Reading a nanobody interface: changes against a RusA-like resolvase

The target is a RusA-like resolvase, possibly one domain of it: MEHLLTVPMPRPPMSANDQRRMHWAAQAKAKKQVGEAVTKLARQAGLSDLGPSVVSVTWYAPDKRRRDTDSLGPFLKAALDGLVQAGVWPDDHSDYVVETRMAINKLQVRNPRIEIKVIETDARSELA
The starting binder is a nanobody (VHH): EVQLVESGGGLVQAGGSLRLSCVASGITIKDAGLAWYRQPPGNERDWVATITEFFSDEADSVKGRFTVSRDNAKNTLYLQMNSLEPEDTATYYCWDYFRKIWGQGTLVTVSS

Structure prediction before any mutation:
Amino acid sequence: MEHLLTVPMPRPPMSANDQRRMHWAAQAKAKKQVGEAVTKLARQAGLSDLGPSVVSVTWYAPDKRRRDTDSLGPFLKAALDGLVQAGVWPDDHSDYVVETRMAINKLQVRNPRIEIKVIETDARSELA
Amino acid sequence: EVQLVESGGGLVQAGGSLRLSCVASGITIKDAGLAWYRQPPGNERDWVATITEFFSDEADSVKGRFTVSRDNAKNTLYLQMNSLEPEDTATYYCWDYFRKIWGQGTLVTVSS
């Protein structure tokens, strides 16, 4: 099962390039803002009590500047906290969030946004 | 049914100001992710500004000149455009991120 949340943020408020220069309080505020936005989106989408999942974050960037994809790390962490707060899983440790993916797409610079895909792994399809 | 209706466009001289409105129906804008886009003549739509309950931002090309805001009581999104330049000439659209619905647009023409 695949679920898509579109976060209406044209850029993460705590990209790795900016976050290393930010004051501690500003970093905490940005993480809280992302977490609360994602919690609201997940609740509006009716996401709760999912099984083990892959979480993929794609930033559709507003320009073609070169960026490290791991600059999305702080955003991803805040987004996972928001999904847990919404009740998607009891916790975001590896039993529930089995894989995370980060990508920056520079081919849609006129339509910047951040998409979060939650891809539920069916335990029946993982025969062990 | 979600519907977005833009208004406030027109002809304005360079250096002038306009305020665009986007009236929403079928949704409560407090709970929506809404944006302004613009389409210059002969070009694709470009992102201008976004506002949600938690966040607002404007494109670098308009930052300091354009301000996005909202009035929840009127269910209306605004774009205040100051220090207008001829390159700001475009049809301006309201966008709903969740329902992927555009308004019909309002034309802004900035003359020298």
């Amino acid at each position: 099962m695949e679920h898509l949340l579109t976060v209406p943020m044209p850029r993460p408020p705590m990209s790795a390039n900016d976050q290393r220069r930010m004051h501690w309080a500003a970093q905490a505020k940005a993480k809280k803002q992302v977490g609360e936005a994602v919690t609201k989106l997940a609740r509006q989408a009716g996401l709760s009590d999912l099984g083990p999942s892959v979480v993929s974050v794609t930033w559709y960037a507003p320009d073609k500047r070169r960026r490290d994809t791991d600059s999305l790390g702080p955003f991803l962490k805040a987004a996972l906290d928001g999904l847990v707060q919404a009740g998607v899983w009891p916790d975001d440790h590896s039993d529930y969030v089995v894989e995370t993916r980060m990508a920056i797409n520079k081919l849609q610079v006129r339509n910047p946004r951040i998409e979060i895909k939650v891809i539920e792994t069916d335990a029946r399809s993982e025969l062990a | 049914e979600v519907q977005l209706v833009e208004s406030g466009g027109g002809l304005v001289q360079a250096g002038g100001s306009l305020r665009l409105s986007c009236v929403a129906s079928g949704i409560t804008i407090k709970d929506a992710g809404l944006a302004w886009y613009r389409q210059p003549p002969g070009n694709e739509r470009d992102w201008v500004a976004t506002i949600t309950e938690f966040f607002s931002d404007e494109a670098d090309s308009v930052k300091g000149r354009f301000t996005v805001s909202r009035d929840n009581a009127k269910n209306t999104l605004y774009l205040q455009m100051n220090s207008l330049e001829p390159e700001d000439t475009a049809t301006y659209y309201c966008w709903d991120y969740f329902r992927k619905i555009w308004g019909q647009g309002t034309l802004v023409t900035v003359s020298s």

RusA-family enzymes cut Holliday junctions, the four-way DNA intermediates of recombination. The site studied here combines a helical face, running from Gln33 to Ala45 of the target, with strand residues Leu4 and Thr6 and two loops, Pro8 to Pro10 and Arg110 to Pro112. It offers greasy surface (Pro8, Met9, Pro10, Ala37, Leu41) beside basic side chains (Lys40, Arg11, Arg110). Residues are numbered sequentially along each chain, not by an antibody scheme.

In the starting model, the binder's Asp31 in CDR1 and Glu53 in CDR2 form salt bridges with the target's Lys40. Binder residues Asp57 and Asp60 pair with Arg11, and Asp46 pairs with Arg110. Around these charges, the binder's Thr50, Thr52, Phe54, Phe55, Tyr97 and Phe98 pack against the loops and helix, while framework residues Tyr37 and Trp47 hold the second loop. Both the structures and the verdicts below are computed predictions; nobody has measured this binding.

Q: The first candidate makes one change in CDR2, Glu53Ser. How does a small, neutral side chain do here?

A: It is predicted to destabilize the complex, and the working design stays as it was. Glu53 forms a salt bridge with the target's Lys40. Serine has no charge to offer that lysine, which probably contributes to the loss. The model does not place this candidate reliably, so no new contacts can be read from it.

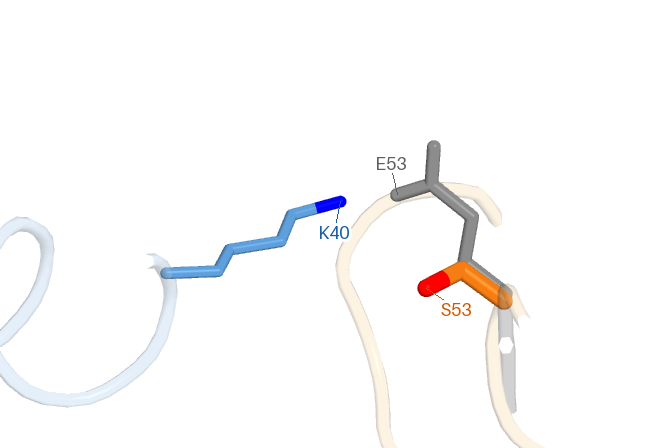
Close-up of Glu53Ser laid onto the earlier design's pose, with the old side chain gray, the new one orange and the target's Lys40 blue. Only one of the repeated predictions is pictured each time, with dashes for its possible hydrogen bonds; the discussion ignores those that don't recur across predictions.

Q: The next candidate changes the CDR3 tip, Phe98Val. What happens when the aromatic ring gives way to a small branched side chain?

A: Predicted affinity rises by a large margin, and this candidate becomes the working design. Phe98 packs against the target's Leu41, whereas Val98 makes only light contact with Leu41 and Gln44. Elsewhere, the backbone of the binder's Asp31 gains a hydrogen bond to Lys40. The local contacts do not explain so large a gain; perhaps the smaller side chain lets the loops settle more easily.

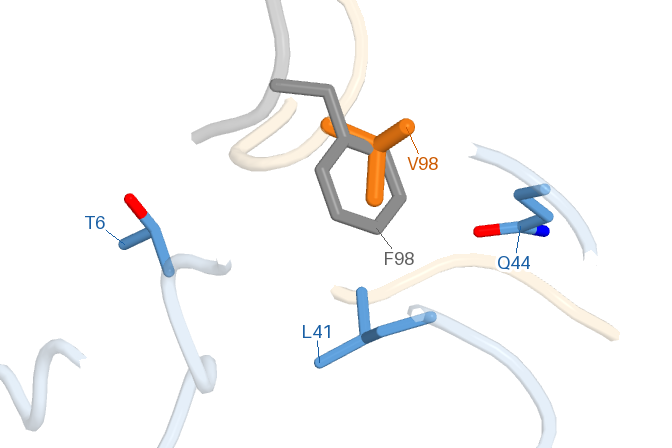
Close-up of Phe98Val with the target's Thr6, Leu41 and Gln44.

Q: In CDR2, Asp57Arg swaps an acid for a base. Does the complex accept the reversal?

A: No, it is predicted to be severely damaging, and the change is dropped. Asp57 packs on the target's Pro10 and forms a salt bridge with Arg11. An arginine there would face Arg11 with like charge, a likely reason for the failure. The model finds no dependable placement for this candidate.

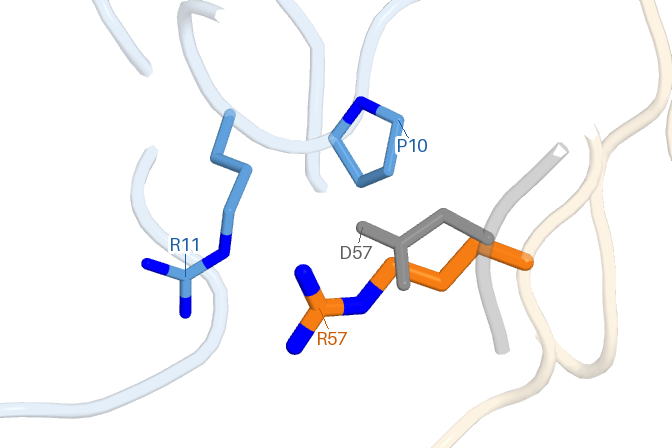
Close-up of Asp57Arg with the target's Pro10 and Arg11.

Q: Three changes arrive together: Asp31Gln in CDR1, and Thr50Leu and Asp57Gln in CDR2. What is the combined effect?

A: The set is expected to hurt binding badly, so the working design is kept. Asp31 packs on the target's Lys40, forms a salt bridge with it and also bonds to it through its backbone. Thr50 packs on Pro10, and Asp57 touches Pro10 while pairing with Arg11. Two of the three changes remove a negative charge facing a basic target residue, which may be the main cost. With no reliable pose and three changes at once, the blame cannot be divided.

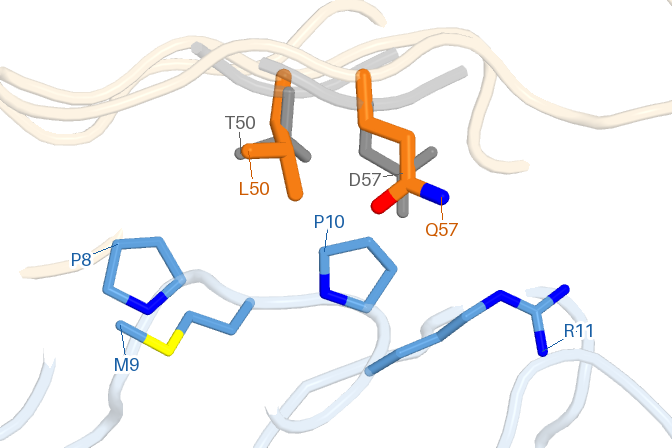
Close-up of Thr50Leu and Asp57Gln with the target's Pro8, Met9, Pro10 and Arg11.

Q: Another triple candidate carries Thr52His and Asp57Gly in CDR2 and Val98Phe in CDR3. How does it compare?

A: Predicted affinity falls sharply, and none of the changes is carried forward. His52 still packs on the target's Pro8, as Thr52 did. Gly57 has no lasting contact, so the packing on Pro10 and the salt bridge with Arg11 vanish. Phe98 now packs on Pro8 instead of lightly touching Leu41 and Gln44. The binder also loses Asp31's backbone bond to Lys40 and Asp60's salt bridge with Arg11, although its Lys63 no longer sits near the like-charged Arg11. Lost charge pairing probably matters, but the three changes cannot be separated.

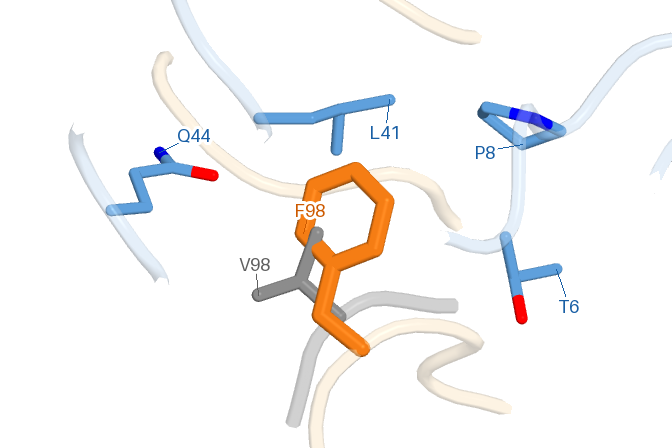
Close-up of Val98Phe with the target's Thr6, Pro8, Leu41 and Gln44.

Q: Next come Ala32Phe in CDR1 with Thr50Arg and Phe54Leu in CDR2. Is the trio an improvement?

A: It is predicted to destabilize the complex strongly, and the working design stands. Ala32 only grazes the target's Lys40, Thr50 packs on Pro10, and Phe54 covers Gln33, Glu36 and Ala37 while its backbone bonds to Gln33. A long, charged arginine seems a poor replacement for threonine against a proline, but this is only a partial inference. The candidate has no trustworthy pose, and its changes were not tested apart.

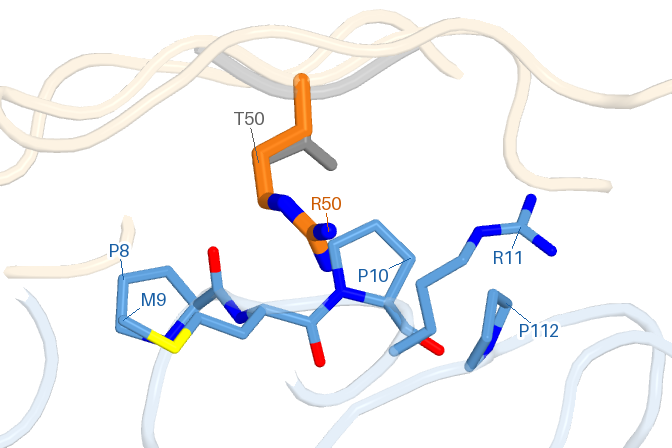
Close-up of Thr50Arg laid onto the earlier design's pose, with the target's Pro8, Met9, Pro10, Arg11 and Pro112.

Q: The following candidate combines Asp31Glu in CDR1 with Thr50Val and Thr52Phe in CDR2. What does this set do?

A: It is predicted to be advantageous, and all three changes enter the working design. Glu31 keeps the salt bridge with the target's Lys40, while its backbone bond moves from Lys40 to Gln44. Val50 packs on Pro8 as well as Pro10. Phe52 extends the old contact with Pro8 to Ala37 and Leu41. Glu53 also comes to pack on Lys40, although Phe54 gives up its packing on Gln33, Glu36 and Ala37. More nonpolar surface against nonpolar target residues plausibly helps, but the gain belongs to the set.

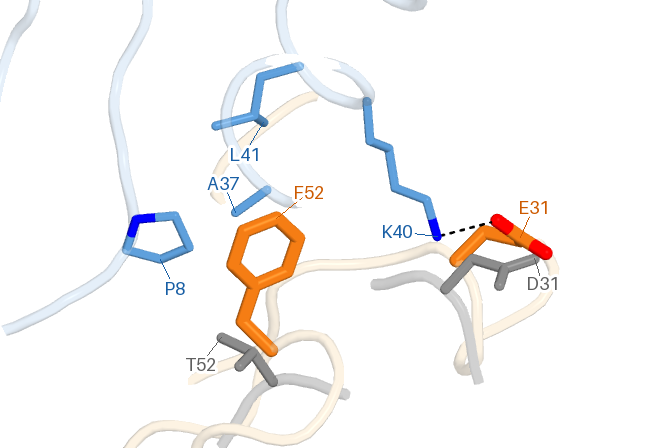
Close-up of Asp31Glu and Thr52Phe with the target's Pro8, Ala37, Lys40 and Leu41.

Q: Phe52Tyr adds one hydroxyl group to the CDR2 ring. Is the extra polarity useful?

A: The change is expected to hurt, and Phe52 remains. Tyr52 still packs on the target's Pro8 and Ala37, and its side chain gains a hydrogen bond to Ala37's backbone. The packing on Leu41 disappears, however. A polar group seems to suit this greasy spot less well, even with a new hydrogen bond.

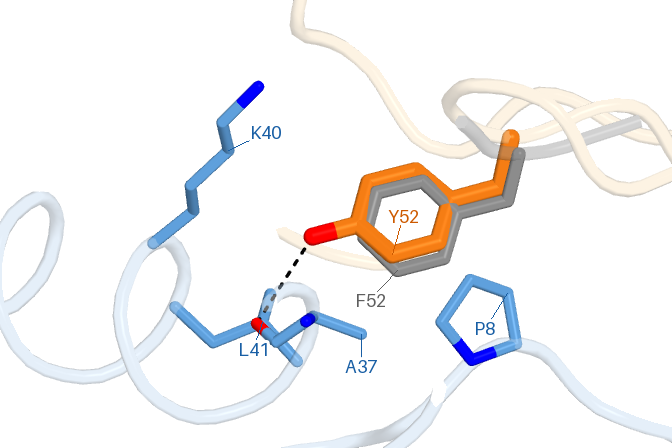
Close-up of Phe52Tyr with the target's Pro8, Ala37, Lys40 and Leu41.

Q: Here Lys30Arg and Gly33Ala in CDR1 are joined by Phe52Ser in CDR2. How does the group fare?

A: It is predicted to be heavily damaging, and the working design is unchanged. Ser52 loses all the steady packing that Phe52 had on the target's Pro8, Ala37 and Leu41. Arg30 drops a slight touch on Lys40, while Ala33 keeps a light one on Pro8. Phe54 regains its backbone bond to Gln33 and its packing on Glu36 and Ala37, without rescuing the prediction. The loss of a large nonpolar side chain at 52 is a plausible cause, though the candidate does not isolate it.

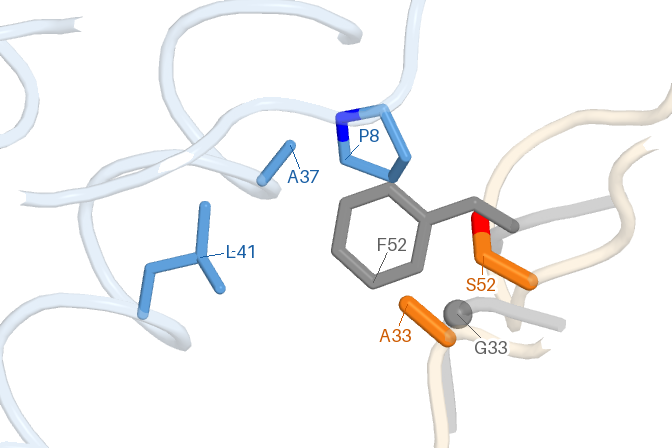
Close-up of Phe52Ser and Gly33Ala with the target's Pro8, Ala37 and Leu41.

Q: In CDR3, Lys100Arg exchanges one basic side chain for another. Does it matter?

A: The change is predicted to be tolerated, with almost no difference, and the lysine is kept. Lys100 lightly touches the target's Thr6, and Arg100 forms a hydrogen bond to it. Glu31 also gains packing on Lys40, but the binder's Glu44 loses its salt bridge with Arg110. These gains and losses may roughly cancel.

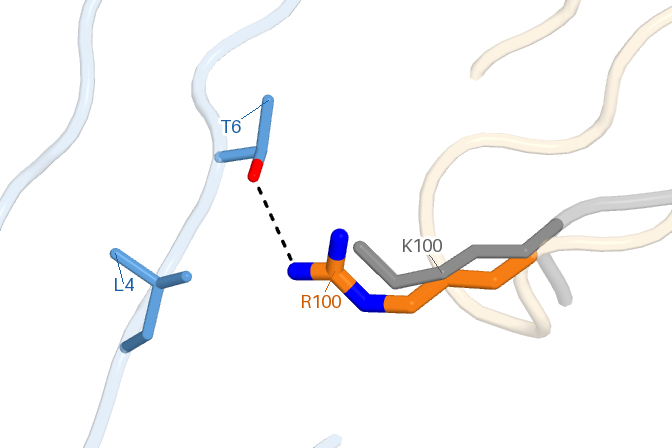
Close-up of Lys100Arg with the target's Leu4 and Thr6.

Q: Glu53Asp shortens an acidic side chain in CDR2 but keeps its charge. What follows?

A: Predicted affinity is about level, so the change is not adopted. Asp53 retains the salt bridge with the target's Lys40 but loses Glu53's packing on that residue, and it lies near the like-charged Glu36. Preserving the negative charge probably explains why this swap is milder than Glu53Ser.

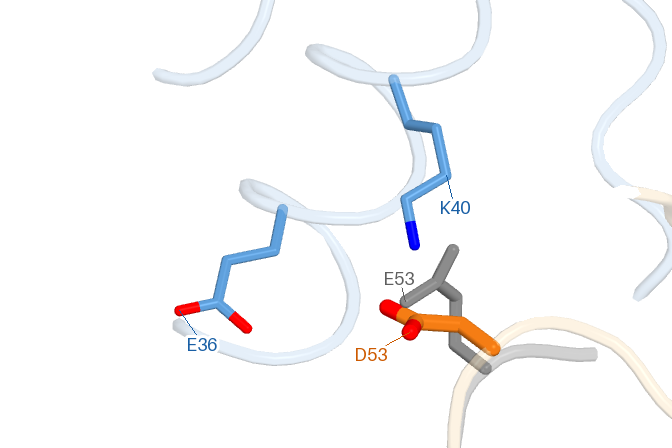
Close-up of Glu53Asp with the target's Glu36 and Lys40.

Q: Phe52Trp and Asp57Gln in CDR2 are now paired with Tyr97Met in CDR3. Where does this leave the complex?

A: It is predicted to be less stable, and the working design holds. Trp52 packs on the same target residues as Phe52: Pro8, Ala37 and Leu41. Gln57 packs on Pro10 and Arg11, and its side chain bonds to Arg11's backbone, but the salt bridge is gone. Met97 still packs on Pro8. Asp60 gains a salt bridge with Arg11, while Glu31 loses its backbone bond to Gln44. With so much contact preserved, the interface does not clearly say which change costs most.

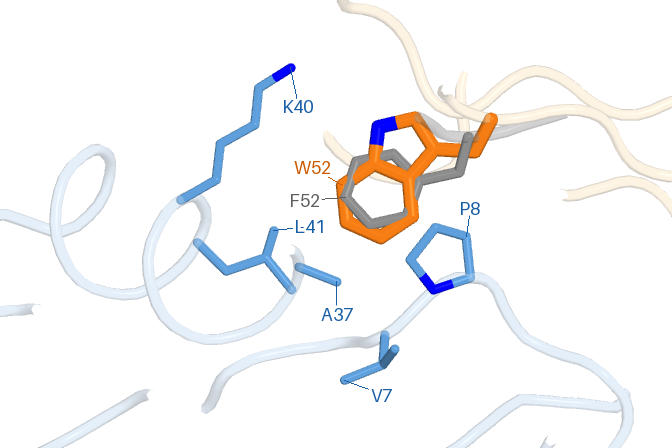
Close-up of Phe52Trp with the target's Val7, Pro8, Ala37, Lys40 and Leu41.

Q: The next set is Gly33Ala in CDR1, Phe54Pro in CDR2 and Tyr97Leu in CDR3. What is its combined effect?

A: Predicted affinity falls by a wide margin, and the set is rejected. Ala33 lightly touches the target's Leu41 rather than Pro8. Pro54 loses Phe54's slight contact with Gln33, while Leu97 still packs on Pro8. Phe52 gains packing on Lys40, but Glu53 loses its own there, and Glu44 loses both packing and a salt bridge with Arg110. Proline's rigidity may disturb the CDR2 loop, but the cause remains unresolved among three changes.

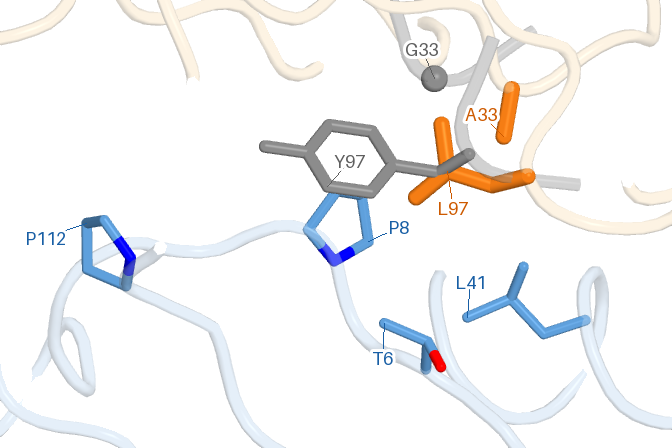
Close-up of Tyr97Leu and Gly33Ala with the target's Thr6, Pro8, Leu41 and Pro112.

Q: What does Gly33Ala do in CDR1 when it is the only change?

A: It is predicted to stabilize the complex, and it joins the working design. Ala33 touches the target's Leu41 lightly as well as Pro8, and Val98 gains packing on Gln44 and Ala45. Glu44 again loses its packing and salt bridge with Arg110, so that loss alone need not sink a candidate. The added methyl group probably offers a little more nonpolar surface.

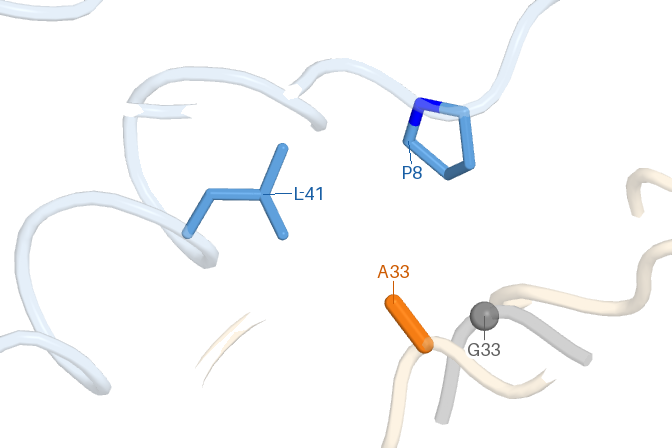
Close-up of Gly33Ala with the target's Pro8 and Leu41.

Q: Phe52Tyr is tried again, now alongside Ala33. Does the new background alter the result?

A: The direction is the same but the damage is larger: the change is expected to hurt greatly, and Phe52 stays. Tyr52 again packs on the target's Pro8 and Ala37, and again its side chain bonds to Ala37's backbone while contact with Leu41 is lost. This time Val98 also loses packing on Ala45. The lost nonpolar contact again appears to outweigh the added hydrogen bond.

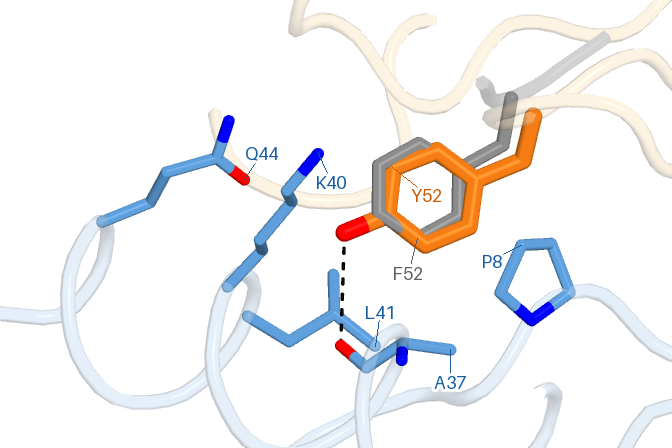
Close-up of Phe52Tyr with the target's Pro8, Ala37, Lys40, Leu41 and Gln44.

Q: Val50Phe and Phe52Asn in CDR2 come with Tyr97Trp in CDR3. Can larger rings at 50 and 97 accompany a polar residue at 52?

A: The combination is predicted to be very damaging, and the working design is retained. Phe50 packs on the target's Pro8, Met9 and Pro10, where Val50 packs on Pro8 alone. Trp97 covers Pro8, Met9, Pro10 and Pro112 but loses Thr6. Asn52 merely grazes Pro8, giving up Ala37 and Leu41. The binder adopts a different pose, so extra contact at two positions does not secure the original arrangement. Small, polar asparagine is a likely weakness, though not an isolated one.

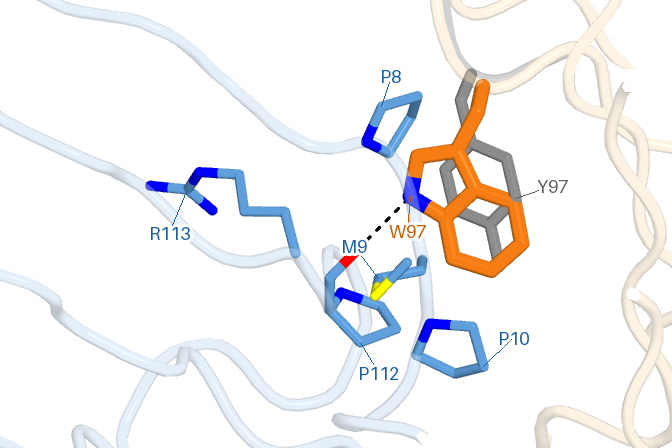
Close-up of Tyr97Trp, with the old binder laid onto the new pose, and the target's Pro8, Met9, Pro10, Pro112 and Arg113.

Q: Another candidate brings Phe55Tyr in CDR2 together with Tyr97Gln and Val98Trp in CDR3. How is it judged?

A: It is predicted to destabilize the complex severely, and its changes are not kept. Tyr55 still packs on the target's Met9 and Pro10. Gln97 keeps Pro8 but loses Thr6, and Trp98 trades Gln44 and Ala45 for Lys40 and Leu41. The pose shifts: Ala33 packs on Pro8 and Asp57 pairs with Arg11, but Glu31 loses its backbone bond to Gln44, Val50 leaves Pro8, Phe52 leaves Leu41, and Asp60 nears the target's like-charged Asp63. The bulk of Trp98 may contribute to the shift, but the changes were not separated.

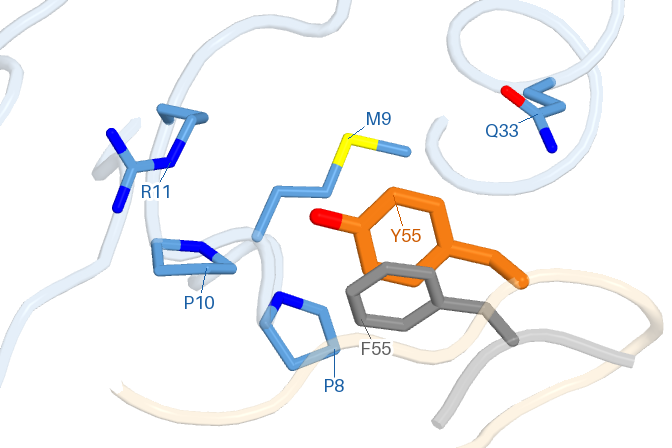
Close-up of Phe55Tyr with the target's Pro8, Met9, Pro10, Arg11 and Gln33.

The best design overall carries Asp31Glu, Gly33Ala, Thr50Val, Thr52Phe and Phe98Val, and its predicted affinity is far above the starting binder's: EVQLVESGGGLVQAGGSLRLSCVASGITIKEAALAWYRQPPGNERDWVAVIFEFFSDEADSVKGRFTVSRDNAKNTLYLQMNSLEPEDTATYYCWDYVRKIWGQGTLVTVSS

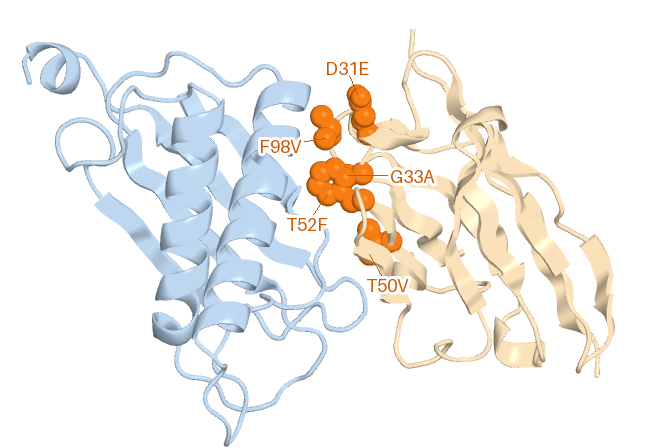
The whole final complex, with the target pale blue, the binder pale orange, and the side chains that differ from the start shown as orange spheres.

What does this target want from a binder? The predictions favor a nonpolar center with acidic residues around it. At binder position 52, phenylalanine covers the target's Pro8, Ala37 and Leu41. Tyrosine is worse in both single tests, while serine, asparagine and tryptophan appear only in losing combinations. Position 50 favors valine as part of a successful set; leucine, arginine and phenylalanine lose in company, so their separate effects are unknown.

Near the target's Lys40, keep an acid at 53: aspartate is tolerated, serine is not. Position 31 also carries an acid in every successful design, though its contribution is not isolated. At 57, keep aspartate beside Pro10 and Arg11, and above all avoid arginine; glutamine and glycine lose only in mixed sets.

Small nonpolar side chains suit 33 and 98. Alanine helps at 33 when tested alone, and valine strongly outperforms phenylalanine at 98. Tyrosine remains the safest choice at 97, although every alternative there was tested in company. Lysine and arginine look interchangeable at 100. Framework residues Tyr37, Asp46 and Trp47 hold the Arg110 to Pro112 loop in the final model and were never varied, so keeping them is the cautious choice. Finally, added contacts or hydrogen bonds are not enough by themselves: several candidates gain them and are still predicted to bind less well.